The target is a helicase-associated domain-containing protein from Streptomyces, possibly just one domain of it. Its site is a largely helical surface bordered by loops, and a 63-residue minibinder lies against it with two helices.

Target sequence: MSKLGVQPAEVSSPAPAATRATKGPSKAQAAFQRGLAALAQWVEREGDRPVPRGHSEQITVDGEAAPVTMKLGVWISNTKSRRNRLDAEQLAALAELGMDWARPVTVPQAAPGSL

Starting binder: MSSSSDDEQRERLTLAFLASFQAAMEAEAASGGGSSSTARFMRRTYQRIARIIRRRLRRRRRR

Predicted structure:
Amino acid sequence: MSKLGVQPAEVSSPAPAATRATKGPSKAQAAFQRGLAALAQWVEREGDRPVPRGHSEQITVDGEAAPVTMKLGVWISNTKSRRNRLDAEQLAALAELGMDWARPVTVPQAAPGSL
Amino acid sequence: MSSSSDDEQRERLTLAFLASFQAAMEAEAASGGGSSSTARFMRRTYQRIARIIRRRLRRRRRR
């Protein structure tokens, strides 16, 4: 074999070595997770009440000495504006937590548009 | 109209989200050497979200 042939490895992937070694969530994932934590805490306390636009929620972040203040009202507004960047799973979860804007637009059985 | 089809899809997607979140949490815990504050935060967040969602799915399915 004159080429540097890749040996036929029956061993599968060295995935830990090939990834970016994402030991923690990315910066974007961490921000989404903190927003979800604040939202879930609100929903558990307040039920179906809408979050006020200026509301801030204190959450416990493990590894932080003091509670972290999340601007939950701002976070919701920003997430709504950028909802086209969310996947269907994320949207479904947000809708289940009471974010009506995250529900998919369903054609109501296509009946009204029959012409 | 059959609301069970739309509910089933939303339930499936929501459960898929929880599964993905849990997998990410477990991967973080495995790589952290047993003392990952990030994994603990993810676990707490997962447990809260899952509790809310299971309660709401249970109410919707009960008849």

Every structure and binding outcome here is a prediction drawn from a modelled interface, not a measurement. Each step alters the parent, meaning the best design so far. Residues belong to the binder unless marked as the target's.

## Step 1

Asp6 and Ser31, in helix 1, have no lasting contact with the target. Would the Asp6Ala, Ser31Ala variant bind less well than the parent?

Prediction: Yes, far less well. Neither alanine engages the target, and Leu13 loses target Ala92. The contacts do not explain so large a drop.

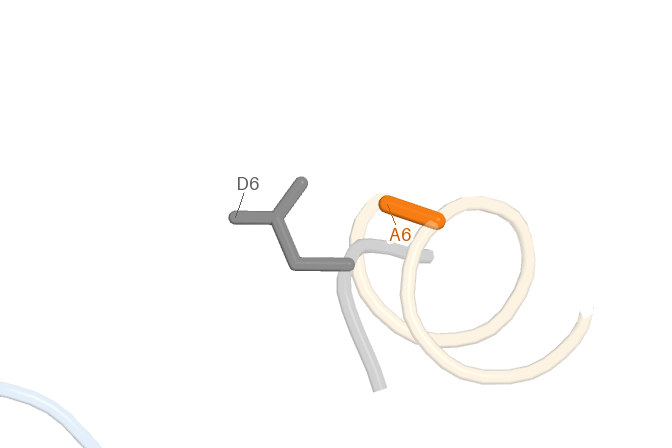
Asp6Ala, with the old side chain gray and the new one orange; target residues, blue in close-ups, are too distant to appear. In every panel, a dashed line is a polar contact in that particular model; the discussion ignores those that don't recur across predictions.

## Step 2

Glu28 grazes target Gly24 and Pro25, while Arg48, in helix 2, rests on target Ala40 and Gln41 and forms a salt bridge with target Glu44. Does Glu28Asp with Arg48Glu help, hurt or make no difference?

Prediction: It hurts. Asp28 still grazes the loop, but Glu48 keeps none of arginine's contacts, plausibly because target Glu44 repels it.

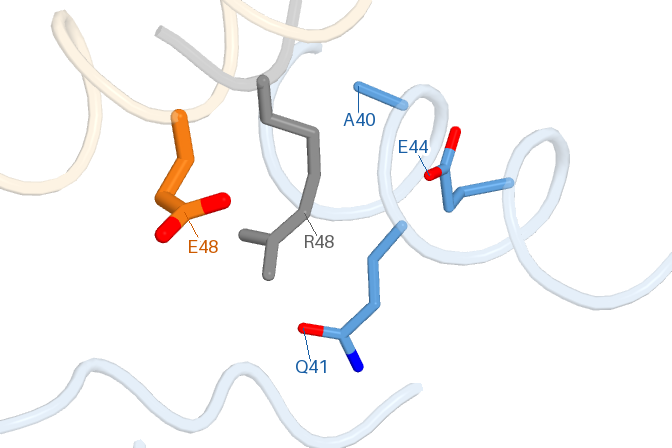
Arg48Glu beside target Ala40, Gln41 and Glu44.

## Step 3

Arg10, in helix 1, touches target Ala92 and pairs with target Glu96, but sits near the positive target Arg103. Gly32 has no steady partner. What happens to binding with Arg10Gln and Gly32His?

Prediction: Binding probably improves, and this variant becomes the parent. Gln10 hydrogen-bonds to target Glu96 and the backbone of target Ala92, while His32 stays free. A neutral amide may keep polar contact while relieving repulsion, though neither substitution is tested alone.

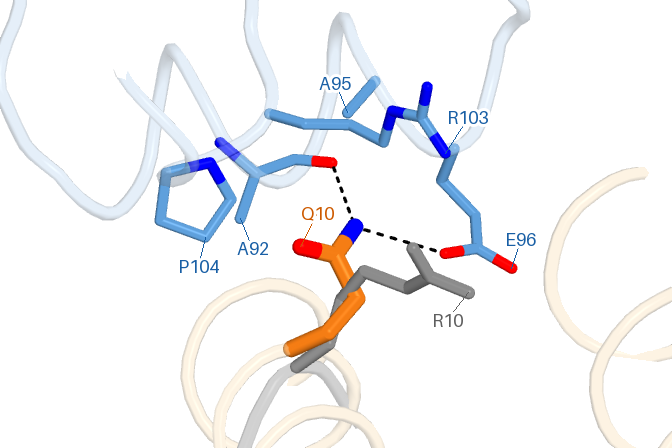
Arg10Gln with target Ala92, Glu96 and Arg103.

## Step 4

Phe17, in helix 1, nestles among target Phe32, Leu36, Glu89, Gln90 and Ala93. Phe41, in helix 2, covers target Arg34, Ala37 and Ile59 through Asp62. Which way does binding move with Phe17Glu and Phe41Asp?

Prediction: Sharply downward. The binder shifts, with Glu17 near target Glu96 and Asp41 near target Asp62. Trading aromatic packing for like-charge encounters is the likely cost.

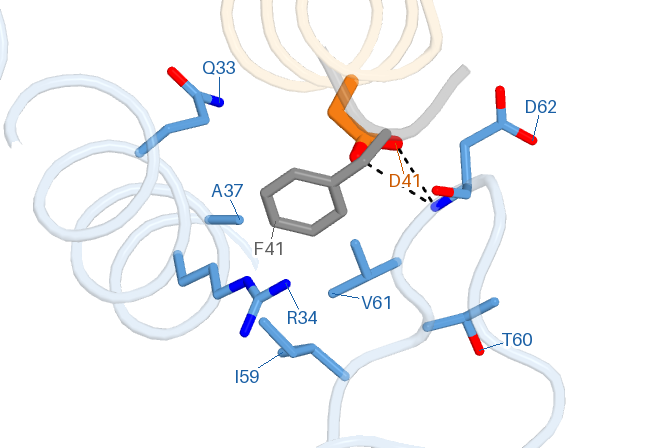
Phe41Asp with target Gln33, Val61 and Asp62.

## Step 5

Thr14 leans on target Glu96, Ala27 has no partner, and Arg44 pairs with target Asp62. Is the Thr14Asn, Ala27Phe, Arg44Tyr variant an upgrade or a downgrade?

Prediction: A large downgrade. Asn14 hydrogen-bonds to target Glu96, but neither new ring engages. The binder moves and Gln10 loses its contacts. The missing salt bridge may contribute.

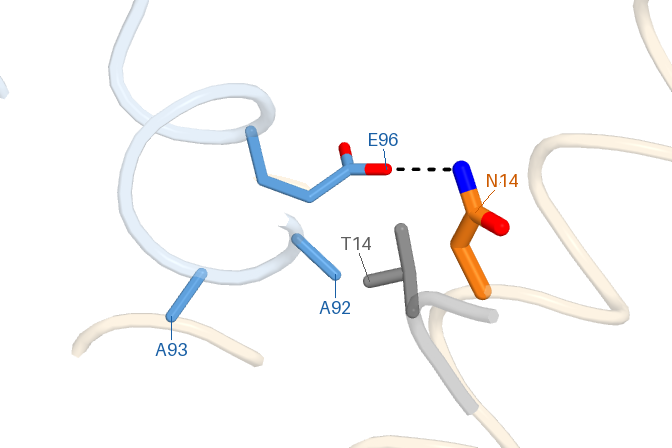
Thr14Asn near target Ala92, Ala93 and Glu96.

## Step 6

Ala16 touches target Glu89, Ala27 is free, and Arg51 pairs with target Glu44. Would Ala16Leu, Ala27Ser and Arg51Val weaken binding?

Prediction: No, it stays about the same, and the parent is kept. Leu16 still meets target Glu89, while Ser27 and Val51 lack partners. The Arg51 bridge seems dispensable here, perhaps because Arg48 also pairs with target Glu44.

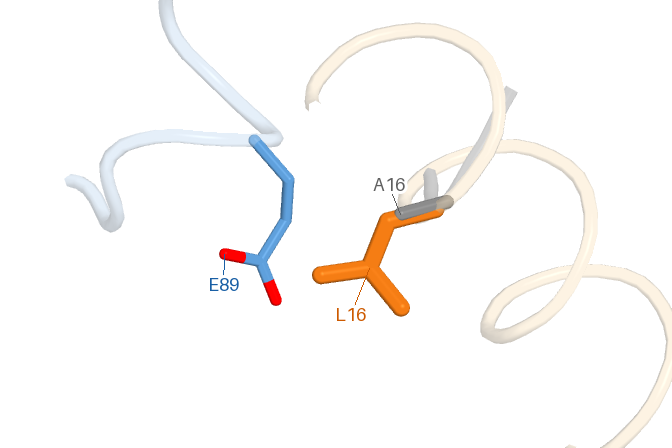
Ala16Leu beside target Glu89.

## Step 7

Along helix 2, Arg51 and Arg56 form salt bridges with target Glu44 and Asp48, respectively. Is Arg51Val with Arg56Met helpful, harmful or neutral?

Prediction: Very harmful. Both bridges vanish, and Met56 only brushes target Val43 and Glu96. Since step 6 tolerates Arg51Val, the cause may be methionine itself or the loss of both charges together.

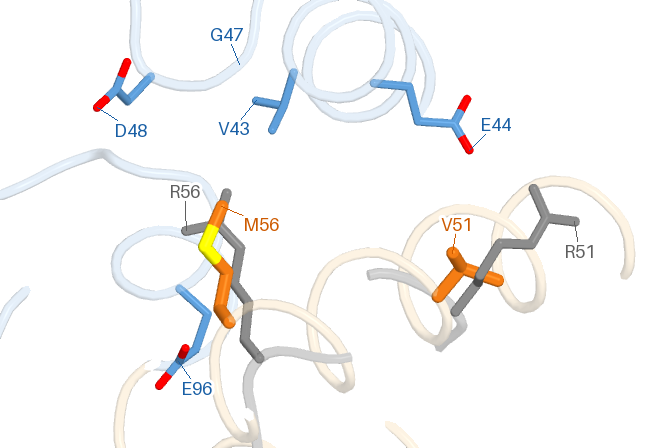
Arg56Met and Arg51Val with target Val43, Glu44, Asp48 and Glu96.

## Step 8

Phe17 and Phe41 occupy their patches around target Leu36 and Val61, and Leu57 skims target Glu96. How does binding respond to Phe17Trp, Phe41Met and Leu57Lys?

Prediction: It probably deteriorates greatly. Trp17 reaches only target Ala92, Met41 only target Gln33 and Arg34, and Lys57 nothing steadily. Both patches appear to need a particular shape as well as hydrophobicity.

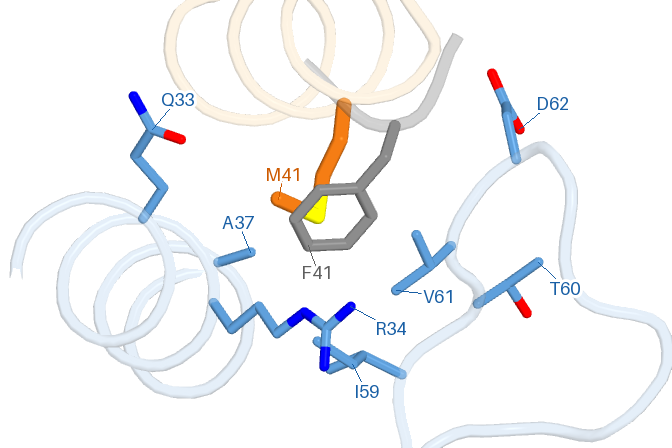
Phe41Met with target Gln33, Arg34 and Val61.

## Step 9

Glu28 grazes target Pro25, Arg48 pairs with target Glu44, and Ile52 sits against target Ala40, Val43 and Leu97. Where does binding go with Glu28Trp, Arg48Lys and Ile52Lys?

Prediction: Steeply downward. No reliable bound arrangement emerges, so new contacts cannot be read. Placing a charged lysine on the nonpolar patch beneath Ile52 is one plausible cause.

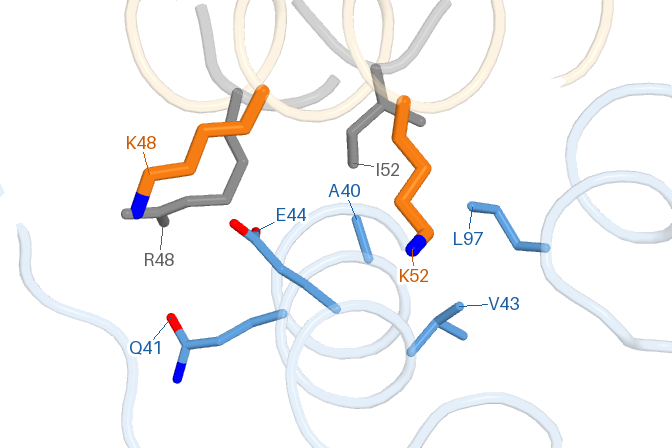
Ile52Lys and Arg48Lys with target Ala40, Val43, Glu44 and Leu97.

## Step 10

Ala16 lies against target Glu89, and Arg40 forms a salt bridge with target Asp62. Do Ala16Tyr and Arg40His make an upgrade or a downgrade?

Prediction: A major downgrade. Tyr16 finds no partner, His40 touches target Asp62 without the bridge, and Gln10 lets go. Tyrosine's bulk and histidine's mostly neutral state could both matter.

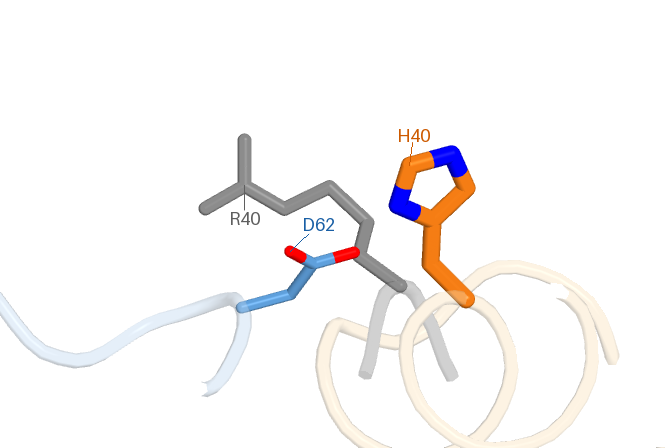
Arg40His beside target Asp62.

## Step 11

Gln10 bonds to target Ala92 and Glu96, Phe17 lies between target Leu36 and Ala93, and Arg59 is free. Would the Gln10Arg, Phe17Ile, Arg59Lys variant bind less well than the parent?

Prediction: Yes, much less well. Arg10 again approaches target Arg103, while Ile17 and Lys59 make no lasting contact. Leu13 and Ala16 lose target Glu89, suggesting that helix 1 seats poorly without the phenyl ring.

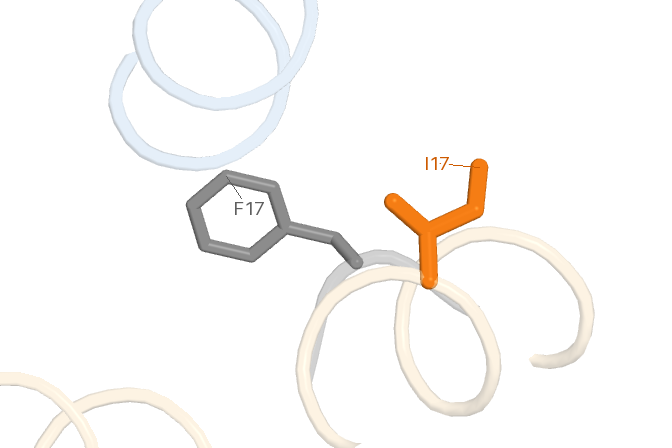
Phe17Ile, with the old binder overlaid on the new pose and no target residue near enough to draw.

## Step 12

Ala27 and Ser31 lack partners, while Arg56 pairs with target Asp48. Do Ala27Leu, Ser31Thr and Arg56Gln help, hurt or leave binding alone?

Prediction: They are about neutral, so the parent stays. Leu27 and Thr31 remain free, and Gln56 lightly touches target Asp48 and Glu96. This bridge seems expendable with a polar replacement and Arg51 still present.

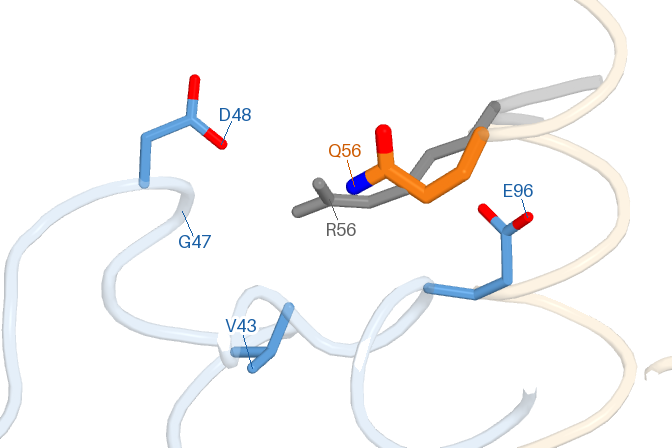
Arg56Gln near target Asp48 and Glu96.

## Step 13

Ser37 and Arg40 both touch target Asp62, the arginine forming a salt bridge. What happens to binding with Ser37Asn and Arg40Glu?

Prediction: It probably deteriorates. Asn37 reaches target Asp62 and Gly63, but Glu40 brings a negative charge beside that aspartate, and Phe41 no longer packs against it. Repulsion likely loosens the hold on this loop.

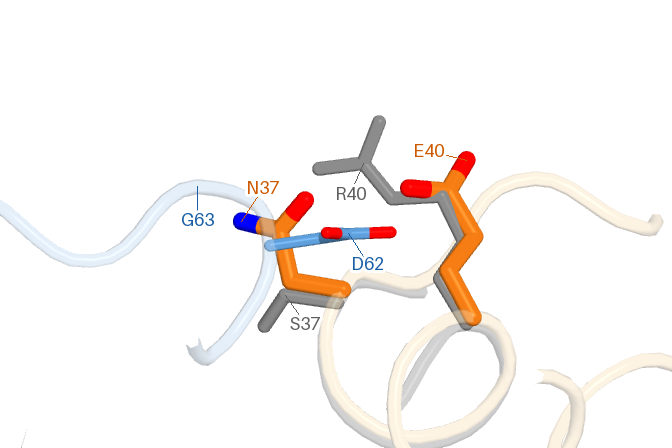
Ser37Asn and Arg40Glu with target Asp62 and Gly63.

## Step 14

Thr14 rests on target Glu96, one turn from Phe17 in its patch by target Ala93. In which direction do Thr14Trp and Phe17His move binding?

Prediction: Far downward. Trp14 spreads over target Ala92, Ala93 and Glu96 and adds a backbone hydrogen bond, but His17 disengages and Gln10 loses target Ala92. The new packing apparently cannot replace what is lost.

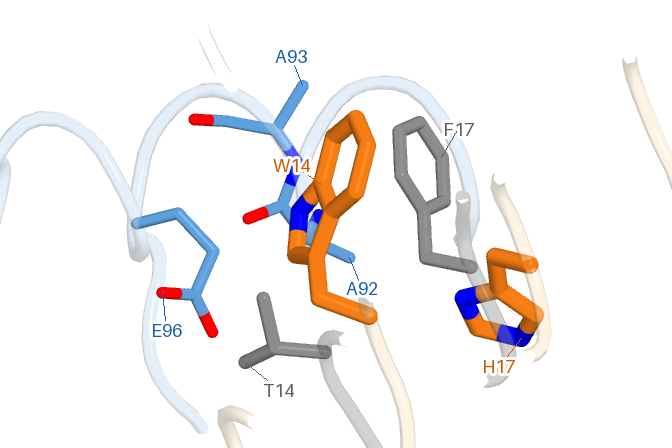
Phe17His and Thr14Trp near target Ala92, Ala93 and Glu96, with the old binder overlaid on the new pose.

## Step 15

Gln10, Thr14 and Phe17 line the target helix that carries Glu89, Ala92 and Glu96. Is the Gln10His, Thr14Lys, Phe17Asn variant an upgrade or a downgrade?

Prediction: A severe downgrade. Lys14 gains a salt bridge to target Glu96, but the binder shifts, His10 detaches and Asn17 scarcely reaches target Glu89. Losing the phenyl ring is again a likely contributor.

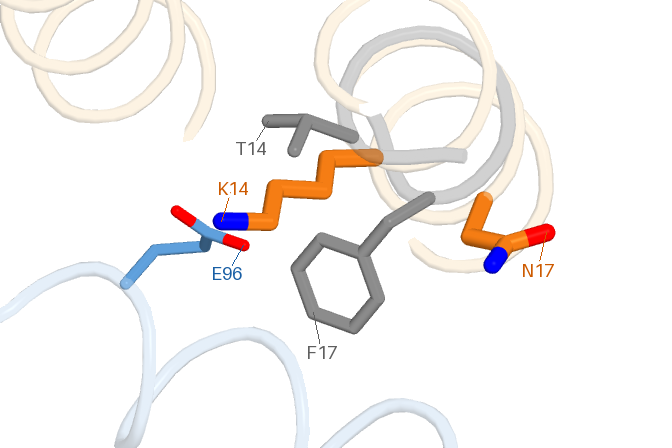
Phe17Asn and Thr14Lys with target Glu96, the old binder overlaid on the new pose.

## Step 16

Glu28 skims target Pro25, Arg40 pairs with target Asp62, and Phe41 spans target Arg34, Ala37 and Ile59 through Asp62. Would Glu28Ile, Arg40Lys and Phe41Tyr weaken binding?

Prediction: Yes. Ile28 settles on target Pro25, but Lys40 loses the bridge. Tyr41 hydrogen-bonds to the backbone of target Thr60 yet packs only against target Val61 and Asp62. Even conservative substitutions seem to disturb this fit.

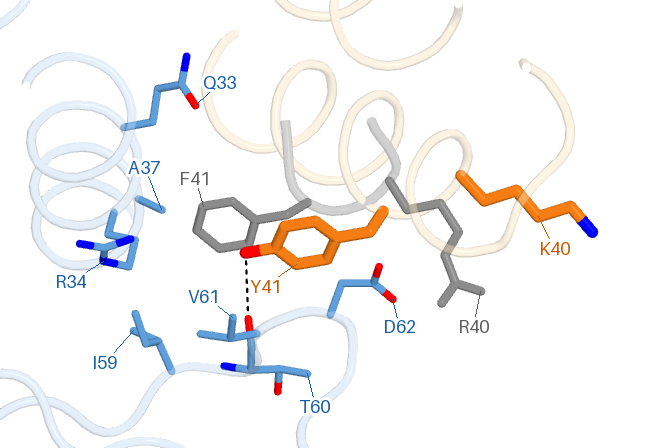
Phe41Tyr and Arg40Lys with target Thr60, Val61 and Asp62.

## Step 17

Leu13 lies on target Ala88, Glu89 and Ala92, and Phe41 fills the patch by target Val61. Are Leu13Val and Phe41Val together helpful, harmful or neutral?

Prediction: Very harmful. The binder cannot be placed with confidence. Valine may be too short for these surfaces, and its branching suits helices less well.

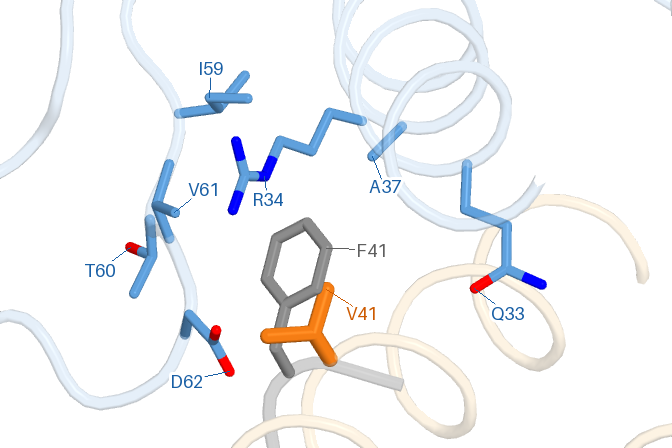
Phe41Val with target Arg34, Ala37 and Ile59 through Asp62.

## Step 18

Ser5 is free, Thr14 leans on target Glu96, and Leu57 just reaches the same residue. What becomes of binding with Ser5Pro, Thr14Ser and Leu57Ile?

Prediction: It probably improves, and this variant becomes the parent. Ser14 touches target Ala92 and hydrogen-bonds to target Glu96, although Phe17 loses target Phe32. Pro5 and Ile57 add no contacts. The smaller serine may fit more closely, but its effect is not isolated.

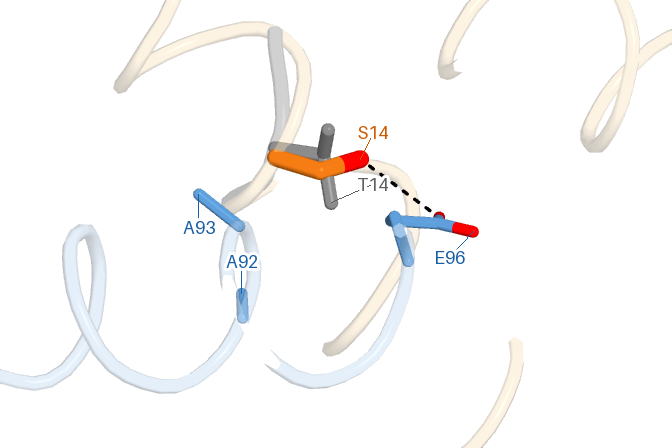
Thr14Ser near target Ala92, Ala93 and Glu96.

## Step 19

Ser14 sits against target Ala92 and hydrogen-bonds to target Glu96. Is Ser14Phe with Arg51His, which replaces a salt-bridge partner of target Glu44, an upgrade or a downgrade?

Prediction: A large downgrade. Phe14 meets target Ala93 and Glu96 without a hydrogen bond, and His51 disengages. Because step 6 tolerates losing Arg51, the bulky ring is the likelier cause.

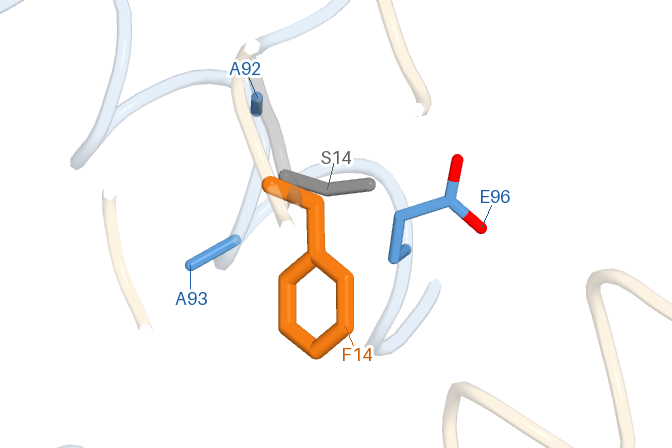
Ser14Phe near target Ala92, Ala93 and Glu96.

## What this target wants

The best design comes from step 18 and carries Ser5Pro, Arg10Gln, Thr14Ser, Gly32His and Leu57Ile. It is predicted to bind far better than the starting binder, with a confidently modelled interface.

Final binder: MSSSPDDEQQERLSLAFLASFQAAMEAEAASHGGSSSTARFMRRTYQRIARIIRRRIRRRRRR

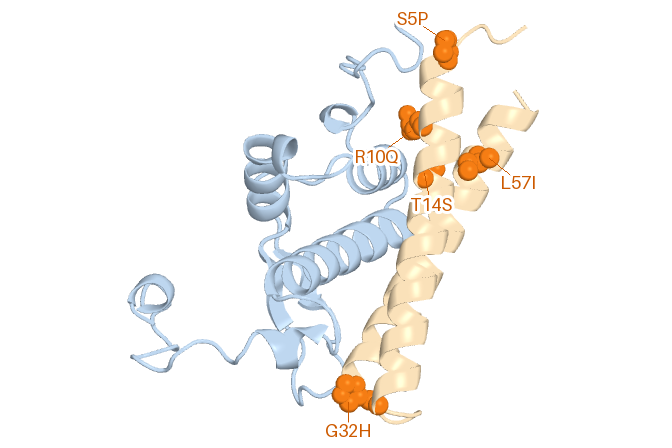
The final complex, with the target pale blue, the binder pale orange and side chains that differ from the start as orange spheres.

The predictions favor a phenylalanine anchor on each helix: Phe17 by target Leu36 and Ala93, and Phe41 between target Ala37 and the target stretch from Ile59 to Asp62. Every variant replacing either fares worse, though always alongside other substitutions. Leu13 and Ile52 appear to extend this nonpolar packing.

Around the anchors, the predictions favor arginines facing acids: Arg40 and Arg44 near target Asp62, and Arg48 at target Glu44. Arg51 or Arg56 can apparently be spared, but replacing both is risky. Near target Ala92 and Glu96, the favored side chains are neutral and polar, with glutamine at binder position 10 and a small serine at 14.

The modelled results argue against acids facing the target's acids, charge on its nonpolar patches, bulky residues at binder position 14, and trading anchor packing for an extra hydrogen bond or salt bridge.